Mutational analysis of a nanobody designed against ribonuclease P protein component 2

The target is archaeal ribonuclease P protein component 2: MKNLLPSLRESNRYVAFELISNNKIDSKEVEKGLEKEILGFFGALELAKSSFKLINFKKDKGIIKVNRKYLSKLKAALTLTNNINNKKIMIKSLATSGILKKAKSRL

The starting nanobody, numbered sequentially along its chain, is: QVQLVESGGGLVQPGRSLRLSCAASGYTGTINRMAWYRQAPGKQRELVASIYSAGVISYADSVKGRFTISRDNGKNTVYLQMNSLKPEDTAVYYCNVESTEYWGQGTQVTVSS

This is the structural model for those sequences.
């Protein structure tokens, strides 16, 4: 008999974040750099399973979507990401929410 | 509703090239991840190549240097240029977009003398 608990169903989590750097970095460069760093941390198969998506990035702030099973891995990847294109950066998590509108409100 | 249509498969001799295409219709906005998988007889489906909207690409080790993935965001279309084909590349090639949710019907690639 197959039991599917509601909490085991795939659901999305949205992490609002801020990129902190002493150097100005072009938004497209950040988007590509984040994709590259997160791909390197997750690997291609796990990243595909995570439903990873960078939703916005504007004024050094943005939102990343993943399914809830990969939230901890995403947060680890963001913490360990300290460089994009040889420029030092830090990624500060601002909020995490299951609702996109709530994550956007914390930017 | 999202539909994926693969094309470009066929029978070719070793060392030749093929170019696969997959057009996605019914998807609103820019597709974040587009990918090619393949499944050979008696084997599990494996990831061949993936490409994200910002242009970040990953390849399986077995195809690096021979295959090139690319995309046209305006047409929601992904391509796989397959050069220097080997018998080991014989498989059904599947287009995939986003996570594992949307799949094409597959196109057969056969590399044989």

All structures, and all judgments of whether a mutation strengthens, weakens or maintains binding, are computed rather than measured.

The first variant, Y52→E/A54→Y, alters the binder's CDR2. Y52 rests against target E35 and L47, while A54 contacts target E31, K32 and E35 and hydrogen-bonds to E35 through its backbone. The pair is expected to weaken binding. No reliable pose emerges, although a carboxylate beside target E35 could plausibly be repelled.

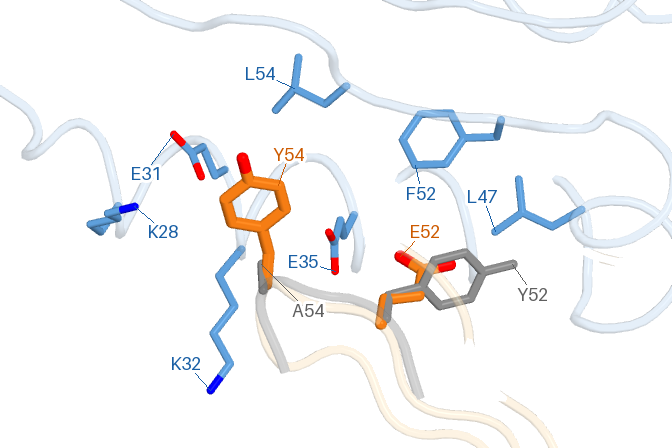
Y52→E/A54→Y overlaid on the earlier pose, with old side chains in gray, new ones in orange and target residues, including E31, K32, E35 and L47, in blue. Here and below, any dashes link polar atoms that lie close in one sampled model; a bond that most other predictions lack is treated as absent in the text.

V56→I/E101→D changes a CDR2 valine lying against target K32, E35 and K36, and a CDR3 glutamate with no stable target contact. The prediction reads as a loss for binding relative to the start. The variant cannot be placed with confidence, so contacts do not explain the cost of these conservative mutations.

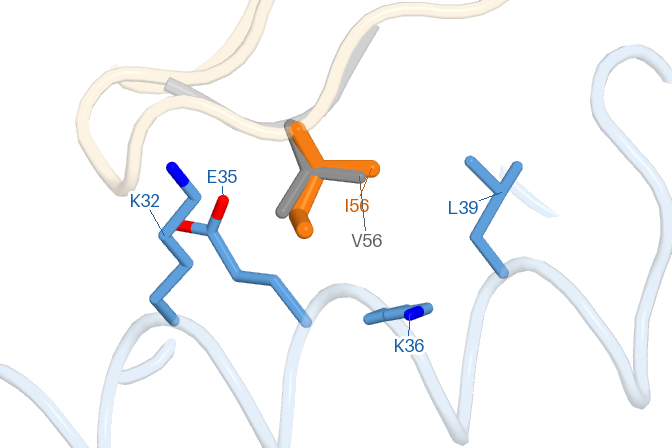
V56→I overlaid on the earlier pose, near target K32, E35 and K36.

N32→L replaces a CDR1 asparagine that hydrogen-bonds to the backbone of target F52 and touches target K53. If the binder takes on this mutation, its engagement is predicted to be impaired. The pose is uncertain, but leucine's side chain cannot hydrogen-bond, which may account for the loss.

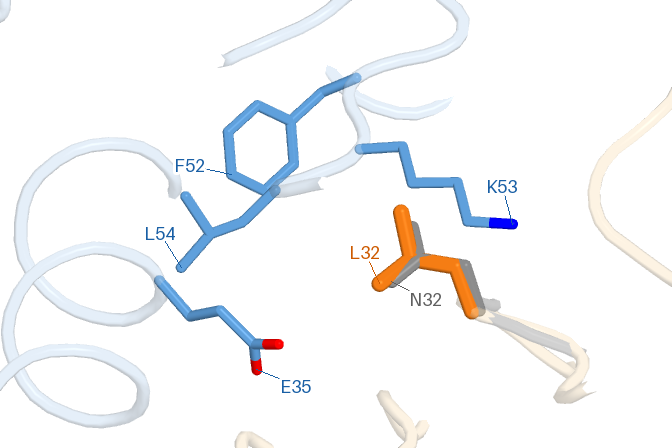
N32→L overlaid on the earlier pose, near target F52 and K53.

G55→S adds a side chain to a CDR2 glycine that only grazes target K32 and E35. It is expected to weaken binding. No dependable pose is found, and one possibility is that the loop needs glycine's backbone freedom.

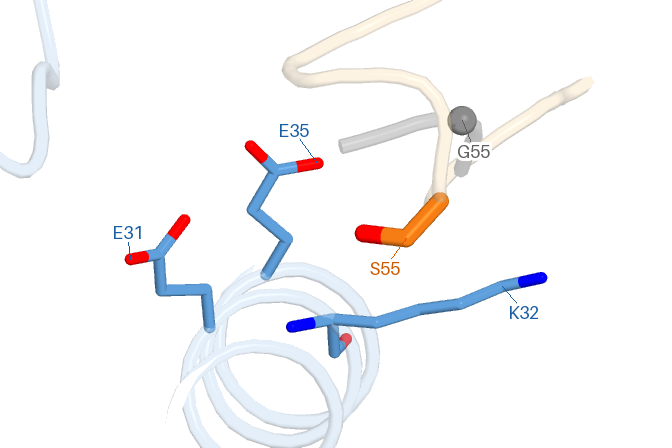
G55→S overlaid on the earlier pose, near target E31, K32 and E35.

G55→P/V56→F changes that glycine together with the valine resting on target K32, E35 and K36. In the model, this is a loss for binding. The placement is unresolved, but proline may distort the turn, or phenylalanine may fit poorly against the target helix.

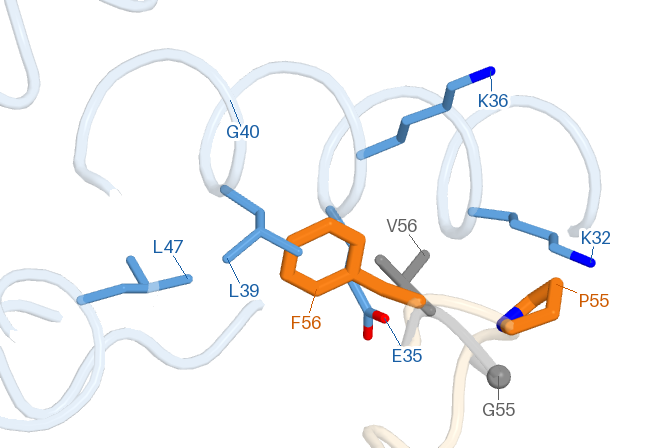
G55→P/V56→F overlaid on the earlier pose, near target K32, E35, K36 and L39.

R33→H/Y52→I replaces the CDR1 arginine lying on target A48 and the tyrosine lying on target E35 and L47. With both mutations, predicted engagement is impaired. The new contacts are uncertain, though the shorter side chains may fail to reach these partners.

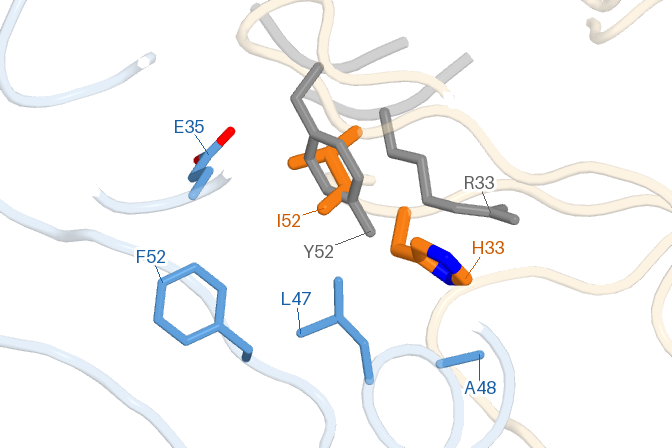
R33→H/Y52→I with target E35, L47, A48 and F52.

S99→G removes a CDR3 side chain that lightly brushes target A48 and S51. The mutation is expected to weaken binding. Without a trustworthy pose, added loop flexibility is only a tentative explanation.

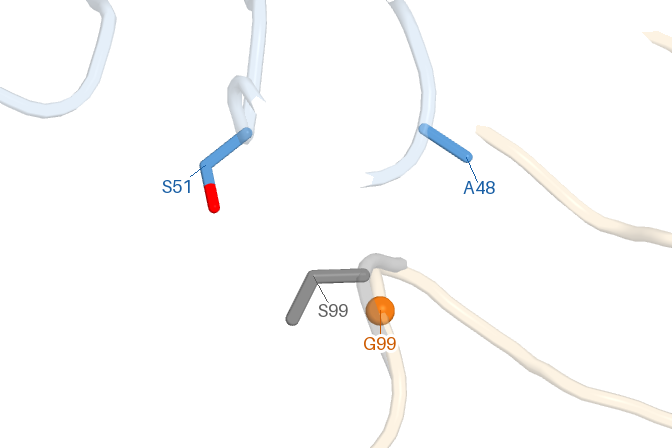
S99→G overlaid on the earlier pose, near target A48 and S51.

Y52→K/S99→W changes the same serine along with the tyrosine that meets target E35 and L47. The computed result is a loss for binding, with no well-defined pose. Acidic, aliphatic and basic replacements of binder Y52 all accompany losses, suggesting that its ring matters, although none is tested alone.

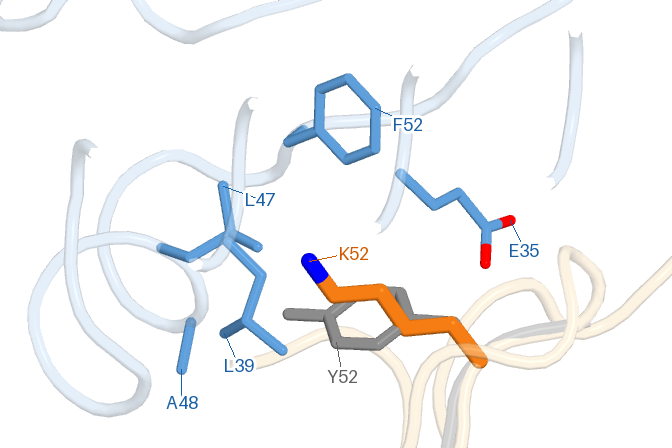
Y52→K overlaid on the earlier pose, near target E35, L47 and F52.

V56→F alone enlarges the binder residue that sits on target K32, E35 and K36. If the binder adopts it, engagement is predicted to suffer. The pose is unsettled, but together with the isoleucine variant this hints at little room for anything larger than valine.

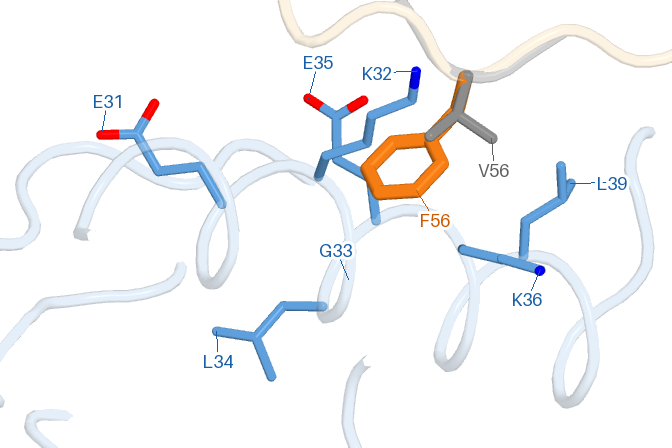
V56→F overlaid on the earlier pose, near target K32, E35 and K36.

R33→D/I57→V reverses the charge of the residue on target A48 and trims a CDR2 isoleucine that skims target L39. The pair is expected to weaken binding, leaving the start as the running best. No contacts can be assigned reliably, but aspartate may lack the reach of arginine.

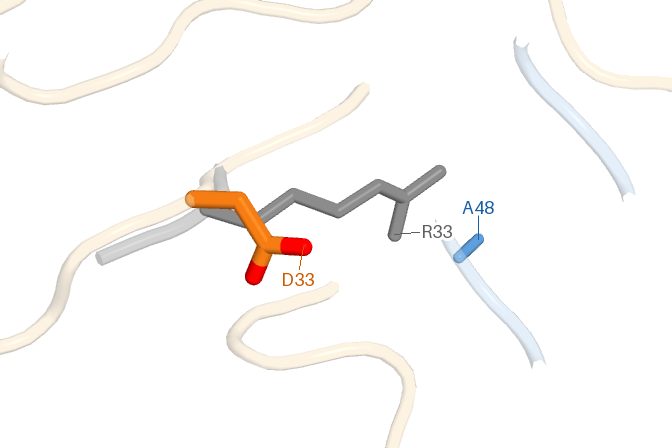
R33→D overlaid on the earlier pose, near target A48.

N32→T/T100→L replaces the asparagine that contacts target F52 and K53, and a CDR3 threonine with no persistent target contact. The prediction is a large gain for binding, and this variant becomes the running best. Binder T32 nestles against target F52 and K53 and hydrogen-bonds to K53, whereas L100 only grazes target A48 and K49. In addition, binder Y52 now meets target F52, and binder E98 forms a salt bridge with target K53. Threonine offers both a methyl group for packing and a hydroxyl, which could explain why it fares differently from leucine at position 32. Neither mutation is isolated, however, so the gain belongs to the pair.

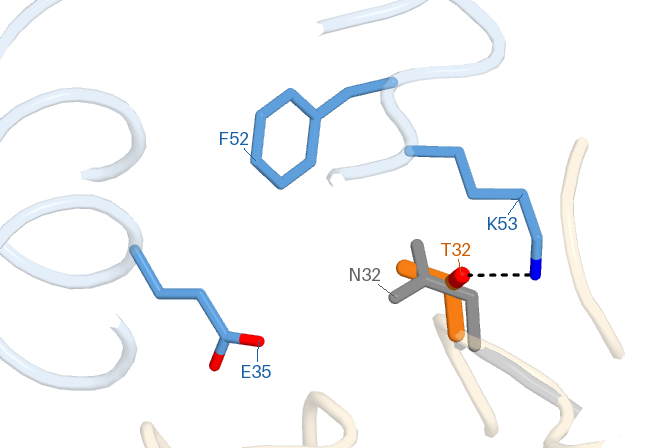
N32→T with target E35, F52 and K53.

On this background, A54→F puts a ring where alanine contacts target E31, K32 and E35 and makes a backbone hydrogen bond to E35. With this mutation, engagement is predicted to be severely impaired. No convincing pose remains, perhaps because the loop, with its present neighboring residues, cannot accommodate the ring.

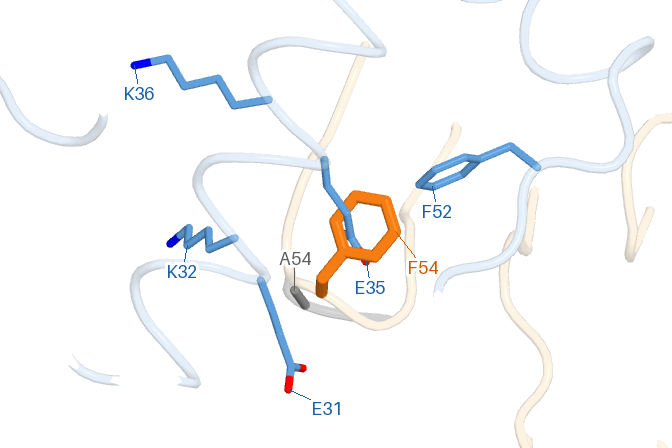
A54→F overlaid on the earlier pose, near target E31, K32 and E35.

S53→R replaces a CDR2 serine that hydrogen-bonds to target E35. It is expected to improve binding and joins the running best. Binder R53 forms a salt bridge with target E31, hydrogen-bonds to the backbone of target L54 and holds target E35 through its own backbone. These interactions apparently outweigh its closeness to the like charge of target K53.

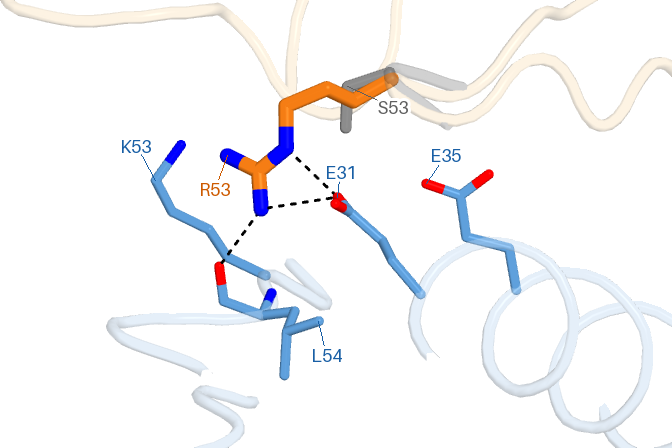
S53→R with target E31, E35, K53 and L54.

R33→V shortens the binder side chain that rests on target A48. By the model's account, this is a large loss for binding. V33 has no steady target contact, and the pose shifts. Binder T30 and T32 lose their hydrogen bonds to target K53, and T32 also parts from target F52, although binder Y52 gains a hydrogen bond to the F52 backbone. The long arginine probably helps hold CDR1 in position, consistent with the histidine and aspartate variants.

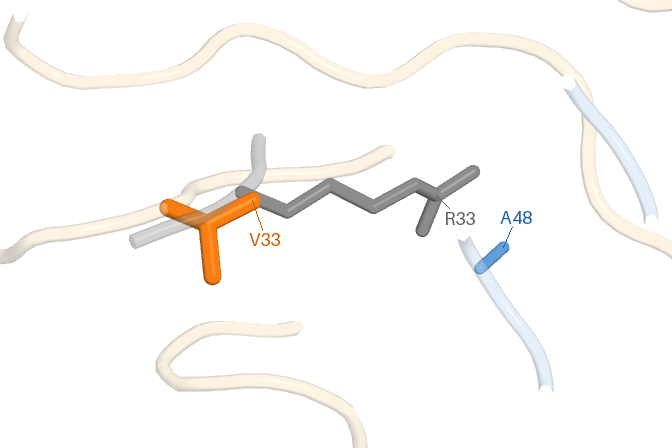
R33→V with target A48.

R53→H/I57→T changes the arginine bonded to target E31, E35 and L54, and the isoleucine at the edge of target L39. If the binder takes on both, its engagement is predicted to be enhanced, and the variant becomes the running best. H53 hydrogen-bonds to target E31 and keeps the backbone bond to target E35, giving up the salt bridge and the bond to target L54. T57 still only skims target L39, while binder framework residue L47 picks up a contact with target A44. Relief of repulsion from target K53 may contribute, but the effects of the two mutations cannot be separated.

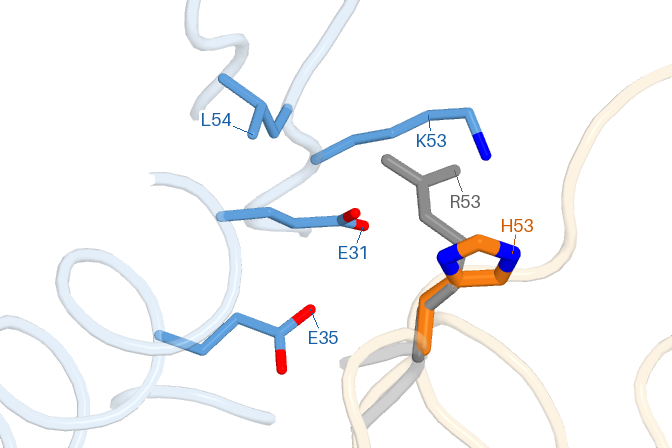
R53→H with target E31, E35, K53 and L54.

A54→F/V56→S changes the alanine that now touches target E31 and K32, with its backbone bonded to target E35, and the valine on target K32, E35 and K36. The pair is expected to weaken binding greatly. The pose is indeterminate, and either a poorly accommodated ring or lost valine packing could be responsible.

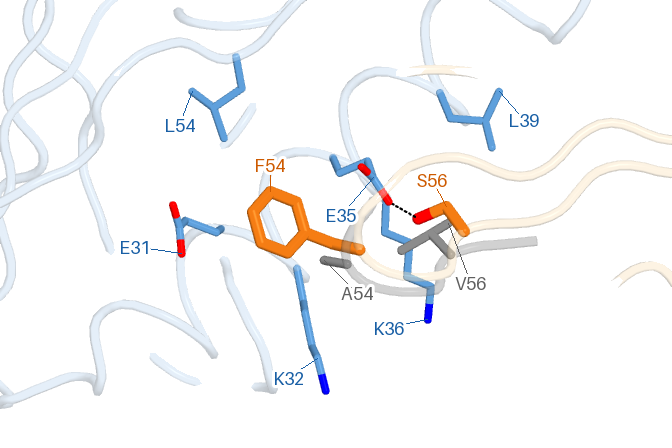
A54→F/V56→S with target E31, K32, E35 and K36.

H53→R/A54→F changes the same alanine and the histidine bonded to target E31 and E35. The prediction amounts to little change in binding, so the running best is retained. F54 lies against target E31, K32 and E35, and both new residues keep their backbone bonds to E35, but R53 makes no bond to E31. New ring packing may offset that loss. Phenylalanine can therefore fit at binder position 54, and its effect seems to depend on the surrounding loop.

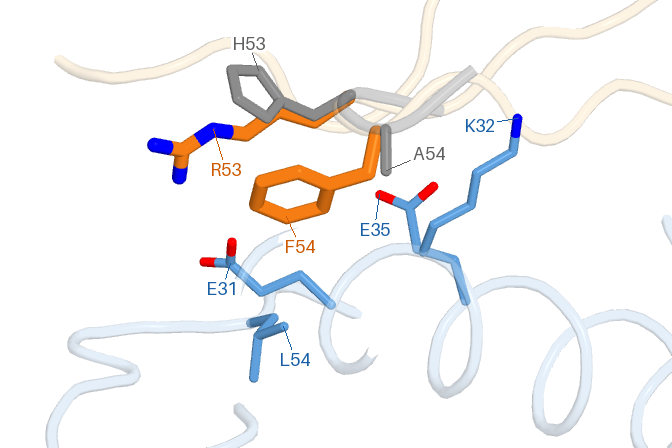
H53→R/A54→F with target E31, K32, E35 and L54.

The best design overall carries N32→T/S53→H/I57→T/T100→L. Its interface is modelled with confidence, and its predicted binding is far better than that of the start. Its sequence is: QVQLVESGGGLVQPGRSLRLSCAASGYTGTITRMAWYRQAPGKQRELVASIYHAGVTSYADSVKGRFTISRDNGKNTVYLQMNSLKPEDTAVYYCNVESLEYWGQGTQVTVSS

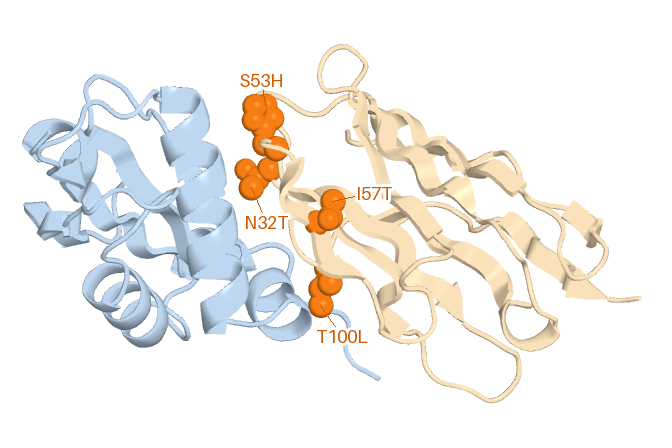
The final complex, with the target in pale blue, the binder in pale orange and side chains that differ from the start as orange spheres.

The predictions favor a binder that engages both the target helix bearing E31, K32, E35 and K36 and the target segment from A44 to K53. Around target F52 and K53, they favor a small, hydrogen-bonding threonine at binder position 32, introduced together with L100 and supported by the T30 backbone and the E98 salt bridge. Nearby, the binder's long R33 rests on target A48, its S99 on target S51 and its framework L47 on target A44 and L45. In CDR2, they favor aromatic Y52, flexible G55, compact hydrophobic V56 and a residue at 53 that can bond to target E31, with histidine alongside T57 faring best. Alanine is the safest choice at 54, where a ring is tolerated only in the variant with R53 and T57 and brings no clear predicted gain. The binder changes to avoid are leucine at 32, shortening R33, replacing G55, enlarging V56, glycine at 99 and, on evidence from paired mutations only, removing the Y52 ring.